# A minibinder against an archease domain

The binder covers a target surface built around a helix bearing acidic side chains and tyrosines, with a short strand and its flanking loops alongside. The target is an archease domain-containing protein from unclassified Candidatus Omnitrophota, and the 67-residue minibinder meets it mainly through its first helix. All structures and binding outcomes here are computed, not measured.

Target sequence: MKRYEQFPHTADIGVRAFGRDLKELFENAAFAMFDVIADLEGLKSSIEEKFELKAESYEELLVAWLDELLYNFYTKQIIFSEFKVDEIAENRIKARAFGRSVGANRNRLKTEIKAATYHNLEIKKKDSGYEVEIVFDV

Starting binder: EYTLEQQARIFEIQFRRVLRQHGYRVTEKSEELAEEAFEEFRRLAEENNIEFDPEIVRAFIEEYLGL

The predicted pose of the binder on its target:
């Protein structure tokens, strides 16, 4: 199954992420976001960050998850490239992300993302699993 | 350590995090308010020689929102 695909959205960037279950959907959404931010090919992880987050719905949880990863990108200068959701429920997520310092990898940076937005955000269940369209403010 | 653009991104994300932690929904209005709050933070920081620090930013945002 394809992890995600990109679509144009005015001056911003849209991605459509896929997953066979919600864990994989959240993992692939995070991968999509960082694949927009940087060239991830051949990047080997040396840093692990752990996350526990709460929200009122899956859609709010998704945005909170992406926001927390962005926060770590900007504050800690980490390019994340691998994601593992350990627990997910409508009101909480427990996950790990793996990456490498921007440092010598600055030339991998492509697009700055300001935020994942709530624009038409809805996690949809399909025959083959889940999908969600996310518009990133860039 | 952070460029002005990085500071803006960190501030805006921290603004959303503070809202969520206090049980508020993040909306399109929140983005407009965050931009206004950042401009005010910059004016005060410049006037008072305040270093950009995520904990100072968090405290400022909580005070700005009356939390």
């Amino acid at each position: 199954m394809k992890r995600y695909e990109q679509f144009p959205h005015t001056a911003d960037i849209g991605v459509r992420a896929f997953g066979r279950d919600l864990k994989e959907l959240f993992e692939n959404a995070a991968f999509a976001m960082f694949d927009v931010i940087a060239d991830l090919e051949g990047l080997k992880s040396s840093i692990e960050e752990k996350f526990e987050l709460k929200a009122e719905s899956y859609e709010e949880l998704l945005v909170a998850w992406l926001d927390e990863l962005l926060y770590n990108f900007y504050t800690k200068q980490i390019i994340f490239s691998e994601f593992k959701v350990d627990e997910i429920a409508e009101n909480r997520i427990k996950a790990r992300a793996f990456g490498r310092s921007v440092g010598a990898n600055r030339n991998r940076l492509k697009t700055e993302i300001k935020a994942a937005t709530y624009h038409n955000l809805e996690i949809k269940k399909k025959d083959s699993g889940y999908e969600v369209e996310i518009v990133f403010d860039v | 350590e952070y460029t002005l653009e990085q500071q803006a991104r960190i501030f805006e994300i921290q603004f959303r995090r503070v809202l969520r932690q206090h049980g508020y929904r993040v909306t399109e209005k929140s983005e407009e308010l965050a931009e206004e709050a950042f401009e005010e933070f910059r004016r005060l920081a410049e006037e008072n020689n305040i270093e950009f620090d995520p904990e100072i930013v968090r405290a400022f945002i909580e005070e700005y929102l009356g939390l």

Mutations are always in the binder, and each variant is built on, and compared with, the best design so far.

## The first helix and the surface beneath it

Is R16E+R20I a stronger or weaker binder than the starting design, where both arginines form salt bridges with target D67 and R20 also rests on target A64? Much weaker, by prediction. The binder no longer has a reliable placement, so new contacts cannot be read. Removing two positive charges and adding a negative one beside an aspartate is the likely trouble.

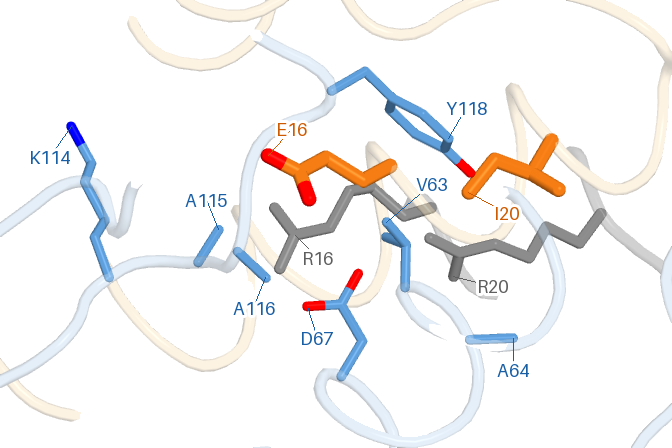
Binder R16E+R20I near target A64, D67 and Y118, with old side chains gray, new ones orange and target residues blue. In every panel, a dashed line is a polar contact in that particular model; the text counts only contacts that most of the models share.

Is Q6E+R9I neutral for binding, given that binder Q6 grazes target Q77 and R9 lies against target Y74 and K114? No, it is predicted to be beneficial, and both mutations are kept. I9 packs against target Y74, E112 and K114, while E6 reaches Y74 despite the nearby negative charge of E112. Binder R16 and R20 gain hydrogen bonds to the target's A116 backbone and Y118, respectively. Relief of repulsion between arginine and lysine may contribute, though neither mutation is tested alone.

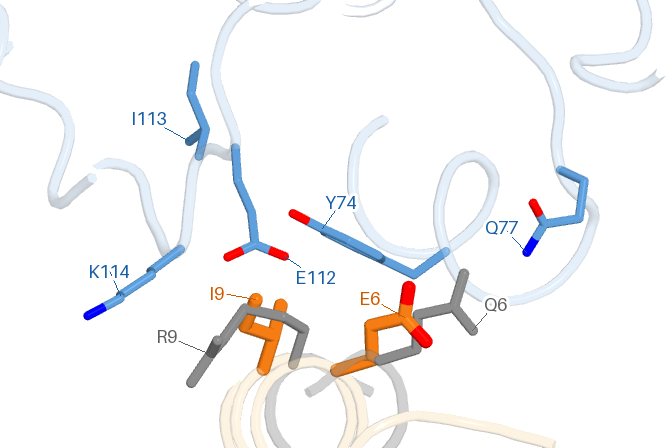
Binder Q6E+R9I beside target Y74, Q77, E112 and K114.

Where does I13L+E28K belong: stronger binder, weaker binder or no change? Binder I13 sits against target D67, L70 and Y71, while E28, on the second helix, makes no lasting contact. The prediction is a stronger binder, and both mutations carry forward. L13 keeps the same neighbors and may fit them better. K28 stays off the target, although a longer-range charge effect remains possible.

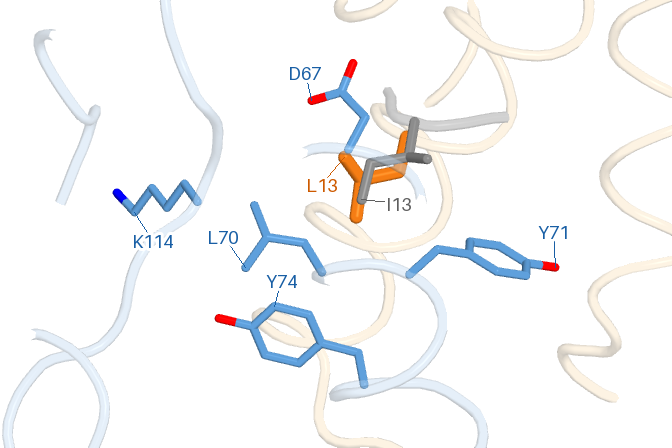
Binder I13L among target D67, L70, Y71 and Y74.

Is there any binding benefit from L13N+R20Y? Binder L13 nestles against target D67, L70 and Y71, and R20 touches target A64, pairs with D67 and hydrogen-bonds to Y118. None: the pair is a large predicted liability. N13 bonds to the backbone of target D67 but leaves L70. Y20 lies on target V63, A64 and D67, with a hydrogen bond replacing the salt bridge. The new bonds apparently cannot repay the lost nonpolar packing and charge.

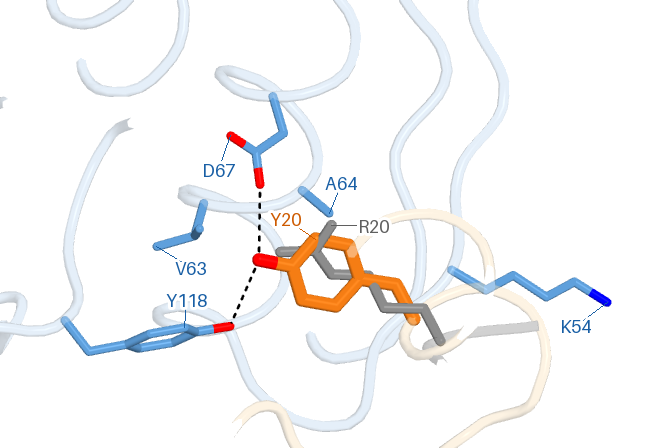
Binder R20Y near target V63, A64, D67 and Y118.

## The rim around target T75, K114 and Y118

What is the binding outcome of Y2M+R16N? Binder Y2, in the opening loop, rests on target T75 and bonds to its backbone, while R16 engages target D67 and the A116 backbone. A large predicted reduction. Neither replacement holds a steady contact, and hydrogen bonds to target Y71 and Y118 also disappear. The binder seems to lose two separate footholds at once.

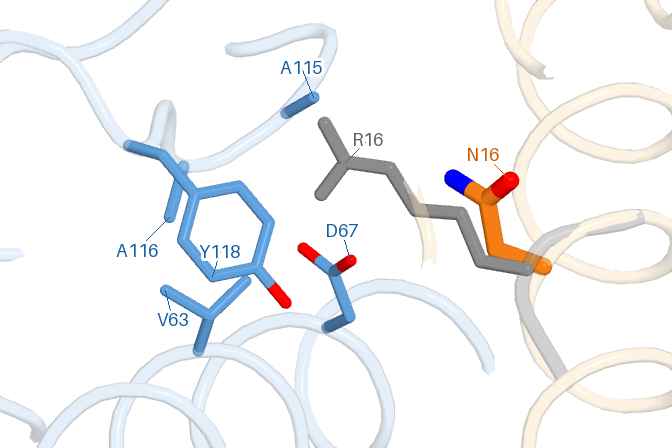
Binder R16N beside target D67, A116 and Y118.

Does I9V+V26Y weaken the interaction? Binder I9 contacts target Y74, E112 and K114, and V26, in the loop after the first helix, leans on target Y118. No, the modelled interaction is essentially unaffected, and the best design so far stays. V9 keeps target Y74 and K114 but loses E112, while Y26 still meets Y118. Both replacements seem to preserve enough packing.

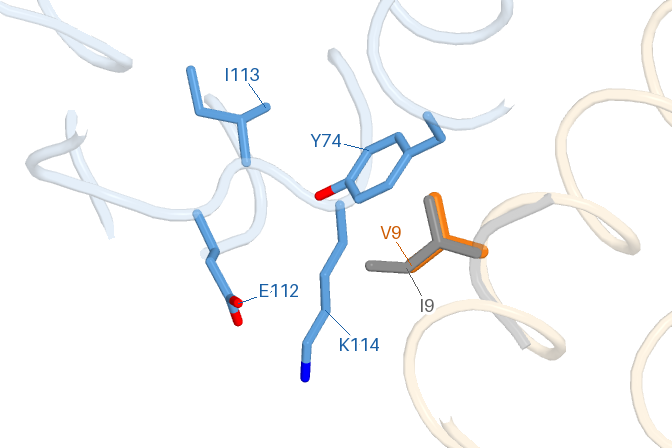
Binder I9V facing target Y74, E112 and K114.

Is Y2L+I9R stronger or weaker than the best design so far, where Y2 holds target T75 and I9 covers target Y74, E112 and K114? Far weaker, as computed. L2 finds no stable partner, and R9 touches only target Y74 and K114. Losing the ring at position 2 and returning a positive charge beside the lysine could both contribute.

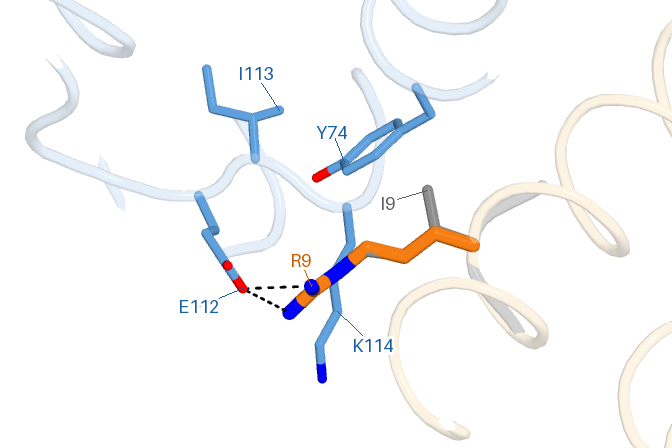
Binder I9R alongside target Y74, E112 and K114.

Is E5L+V26E a neutral change? Binder E5, early in the first helix, sits near the like-charged target E112, and V26 contacts target Y118. No, it is predicted to be highly detrimental. L5 only brushes target E112 and K114, while E26 leaves Y118 for target E56, close to E60. One repulsion is removed, but another is probably created, and the packing against tyrosine is gone.

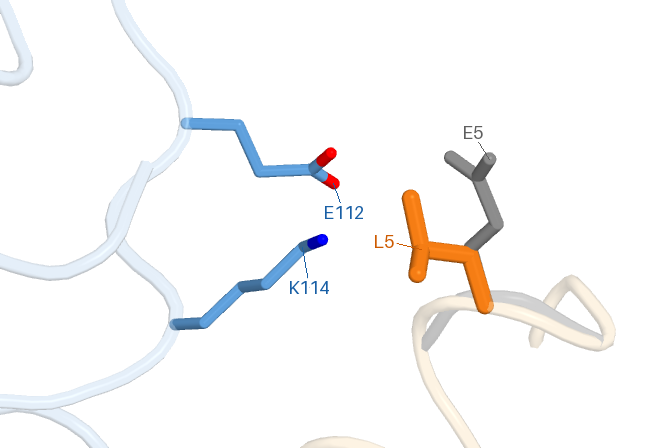
Binder E5L near target E112 and K114.

## The patch at target D67, L70 and Y71

Does E5I+L13P count as stronger, weaker or unchanged? Binder E5 neighbors target E112, and L13 fills the space by target D67, L70 and Y71. Much weaker in the prediction, with no dependable bound arrangement. Proline lacks the backbone hydrogen that a helix needs, so it plausibly distorts the main binding helix, though the share due to E5I is unknown.

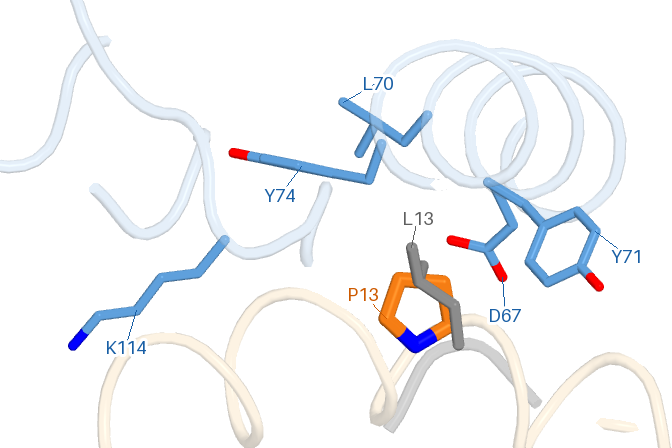
Binder L13P by target D67, L70 and Y71.

Does Y2H+L13F offer any benefit over Y2 on target T75 and L13 on target D67, L70 and Y71? None, and the predicted penalty is large. H2 loses T75 and merely skims target Y74 and Q77. F13 adds target Y74 and K114 to its neighbors, but hydrogen bonds from binder R16 and R17 vanish. The bulkier ring may displace the helix, so touching more residues need not mean fitting better.

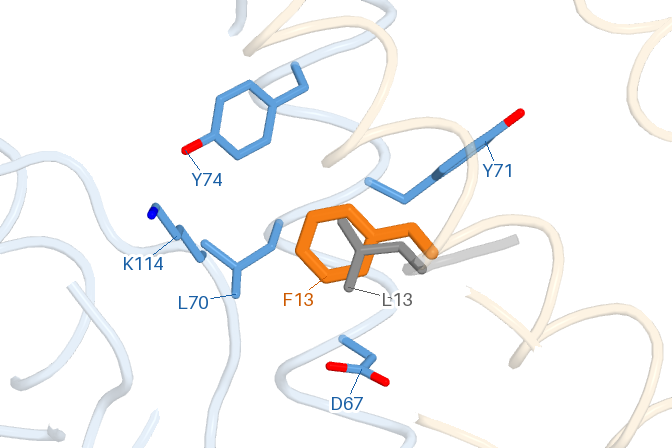
Binder L13F among target D67, L70, Y71, Y74 and K114.

## The acidic side and the binder's connecting loop

What happens to binding with R16G+R25A? Binder R16 holds target D67 and the A116 backbone, and loop residue R25 forms a salt bridge with target E60. Predicted binding falls. Neither small replacement keeps a contact, and binder R20 and V26 both let go of target Y118. Lost charge pairing is a likely cause, and glycine may also loosen the helix.

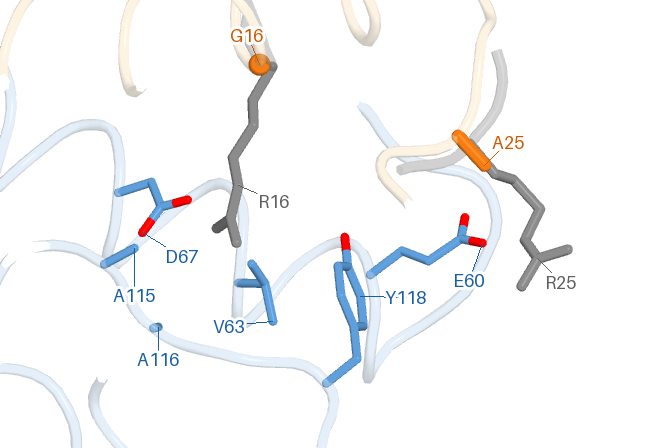
Binder R16G+R25A near target E60, D67, A116 and Y118.

Does R17Y+R25E weaken the interaction, given that R17 pairs with target E68 and contacts Y71, while R25 pairs with target E60? No, predicted binding is about the same, and the mutations are not kept. Both new residues make only glancing contact. However, salt bridges appear from binder E5 to target K114 and from binder R20 to target E60, which may compensate.

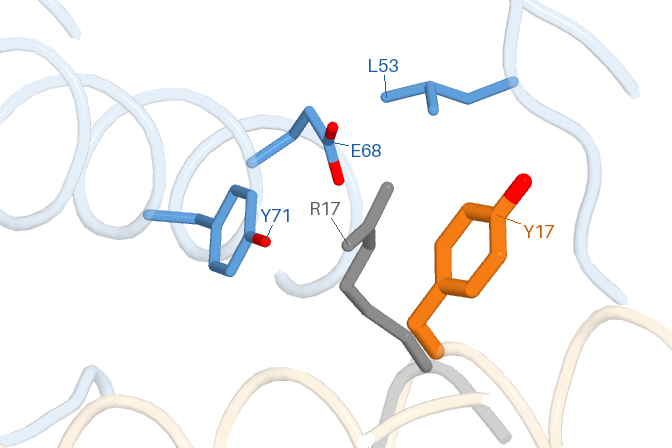
Binder R17Y with target L53, E68 and Y71.

Is G23Y+V26M stronger or weaker than the best design so far, whose loop grazes target E56 with G23 and meets target Y118 with V26? Weaker, according to the prediction. The replacements make much the same contacts, but binder R25 loses its salt bridge to target E60 and R17 its hydrogen bond to target Y71. Replacing a flexible glycine may reshape the loop, though the contacts do not settle the cause.

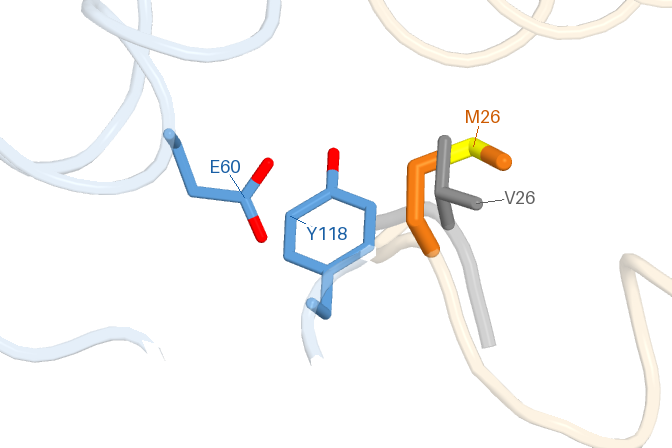
Binder V26M near target E60 and Y118.

## Along the target helix from T75 to E60

Is Y2F+Q14L neutral for binding? Binder Y2 and Q14 each combine packing with a hydrogen bond, Y2 at target T75 and Q14 at target Y71. No, it is a predicted gain, and both mutations are carried forward. F2 and L14 keep the packing without those bonds, and binder I10 now reaches Y71 as well. This patch seems to suit nonpolar partners, perhaps because polar groups pay a price for leaving water.

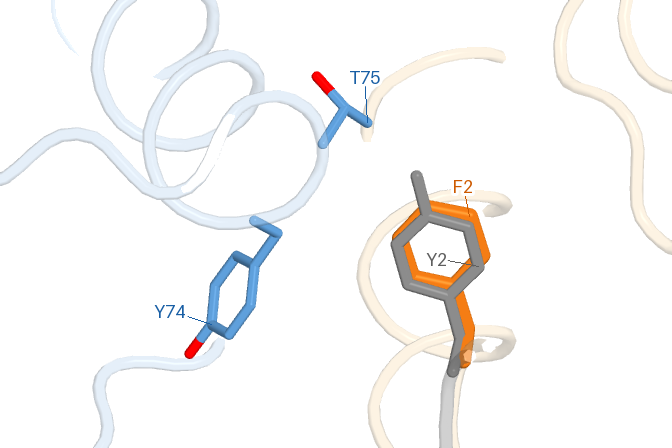
Binder Y2F beside target Y74 and T75.

Where does F2Y+L13V fall: stronger, weaker or no change? Binder F2 rests on target T75, and L13 on target D67, L70 and Y71. It is computed to be far weaker. Y2 still contacts T75, but V13 no longer reaches L70. Since tyrosine serves at position 2 in earlier designs, the shorter valine is the likelier cause of so large a drop.

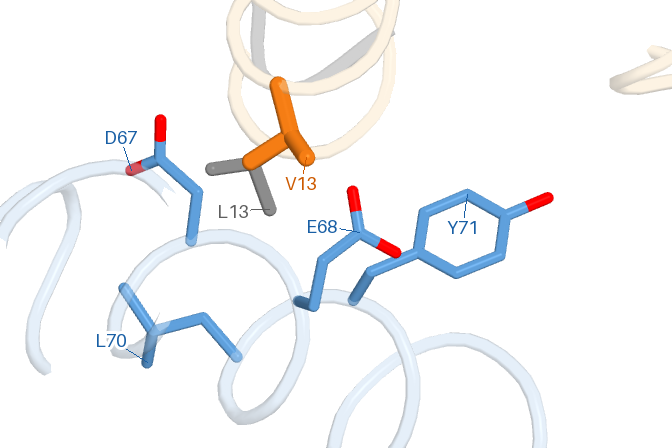
Binder L13V near target D67, E68, L70 and Y71.

Is anything gained from F2M+R25Y, when F2 lies on target T75 and R25 now only skims target E60? Nothing: it is a severe predicted liability. M2 leaves T75 and just brushes target Y74, while Y25 stays marginal. Binder R20 and V26 also lose target Y118. A flexible chain at position 2 again seems a poor substitute for a six-membered ring.

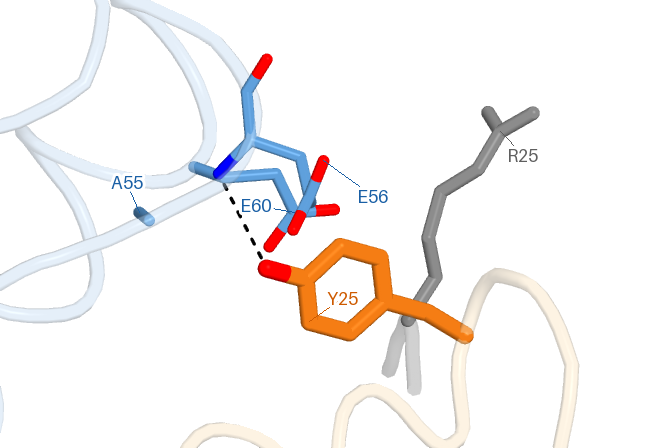
Binder R25Y beside target A55, E56 and E60.

What is the outcome of L13F+V26M, which alters the residue on target D67, L70 and Y71 and the one on target Y118? A steep reduction in predicted binding. No trustworthy placement emerges, so contacts cannot explain it. Crowding at position 13 is plausible, but each mutation also appears in another unfavorable pair.

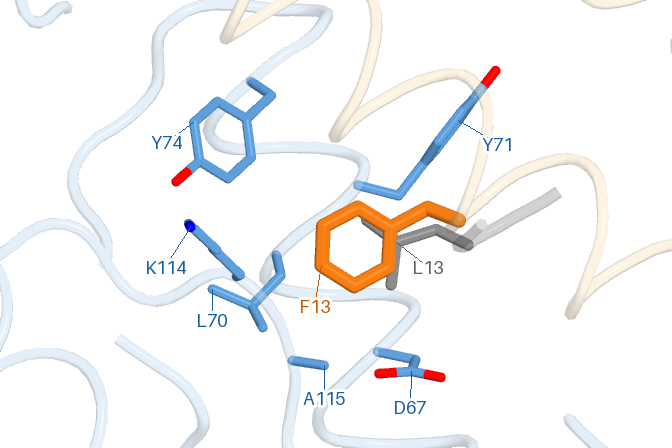
Binder L13F with target D67, L70, Y71, Y74 and A115.

Does L13H+R17G weaken the interaction? Binder L13 occupies the patch at target D67, L70 and Y71, while R17 pairs with target E68 and lies along Y71. Yes, the modelled interaction weakens greatly. H13 hydrogen-bonds to target D67 and the K114 backbone but loses Y71, and G17 holds nothing. As with asparagine, polar bonds at position 13 appear not to replace leucine's fit, and glycine may destabilize the helix.

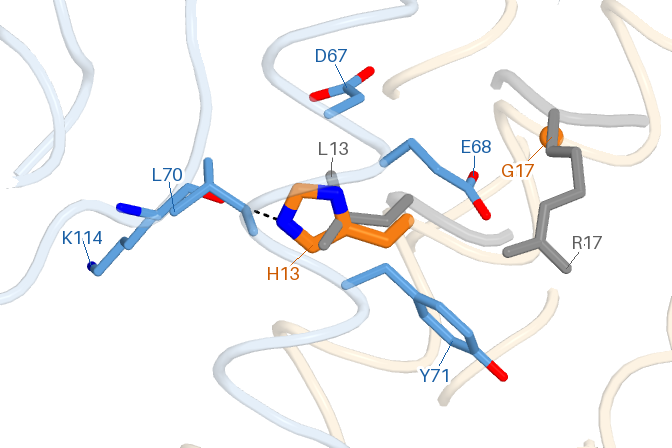
Binder L13H+R17G near target D67, E68, L70, Y71 and K114.

## The whole interface

The best design overall carries Y2F+Q6E+R9I+I13L+Q14L+E28K. It is predicted to bind far better than the start, with a confidently modelled interface.

Final binder: EFTLEEQAIIFELLFRRVLRQHGYRVTKKSEELAEEAFEEFRRLAEENNIEFDPEIVRAFIEEYLGL

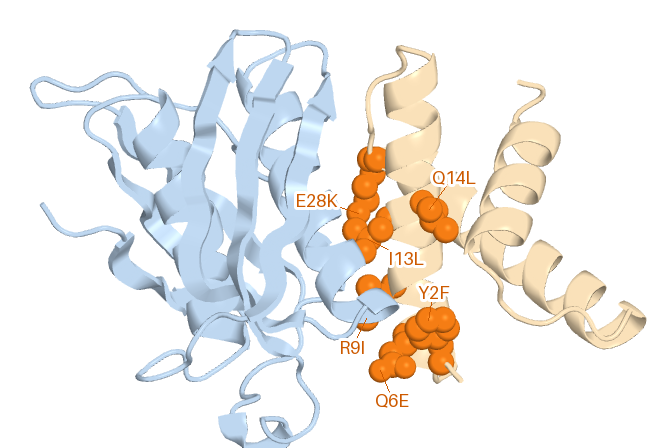
The final complex, with the target pale blue, the binder pale orange and side chains that differ from the start as orange spheres.

The predictions favor a binder helix that is nonpolar over target L70, Y71, Y74 and T75 and positively charged near target D67. Because every mutation comes with a partner, preferences at single positions are inferences.

On the nonpolar side, they favor leucine at binder position 13, phenylalanine or tyrosine at 2, isoleucine or valine at 9, and L14 beside the unchanged I10. On the charged side, they favor arginine at 16 and 20, both pairing with target D67 while reaching the A116 backbone and Y118, respectively. Valine or tyrosine at binder position 26 can cover target Y118. Binder R17 and R25 look more replaceable, at least when other salt bridges form.

The predictions argue against polar, shorter, bulkier or helix-breaking residues at binder position 13, and against methionine, leucine or histidine at 2. They also disfavor giving up R16 or R20, placing arginine at position 9 beside target K114, and placing glutamate at position 26 beside target E60.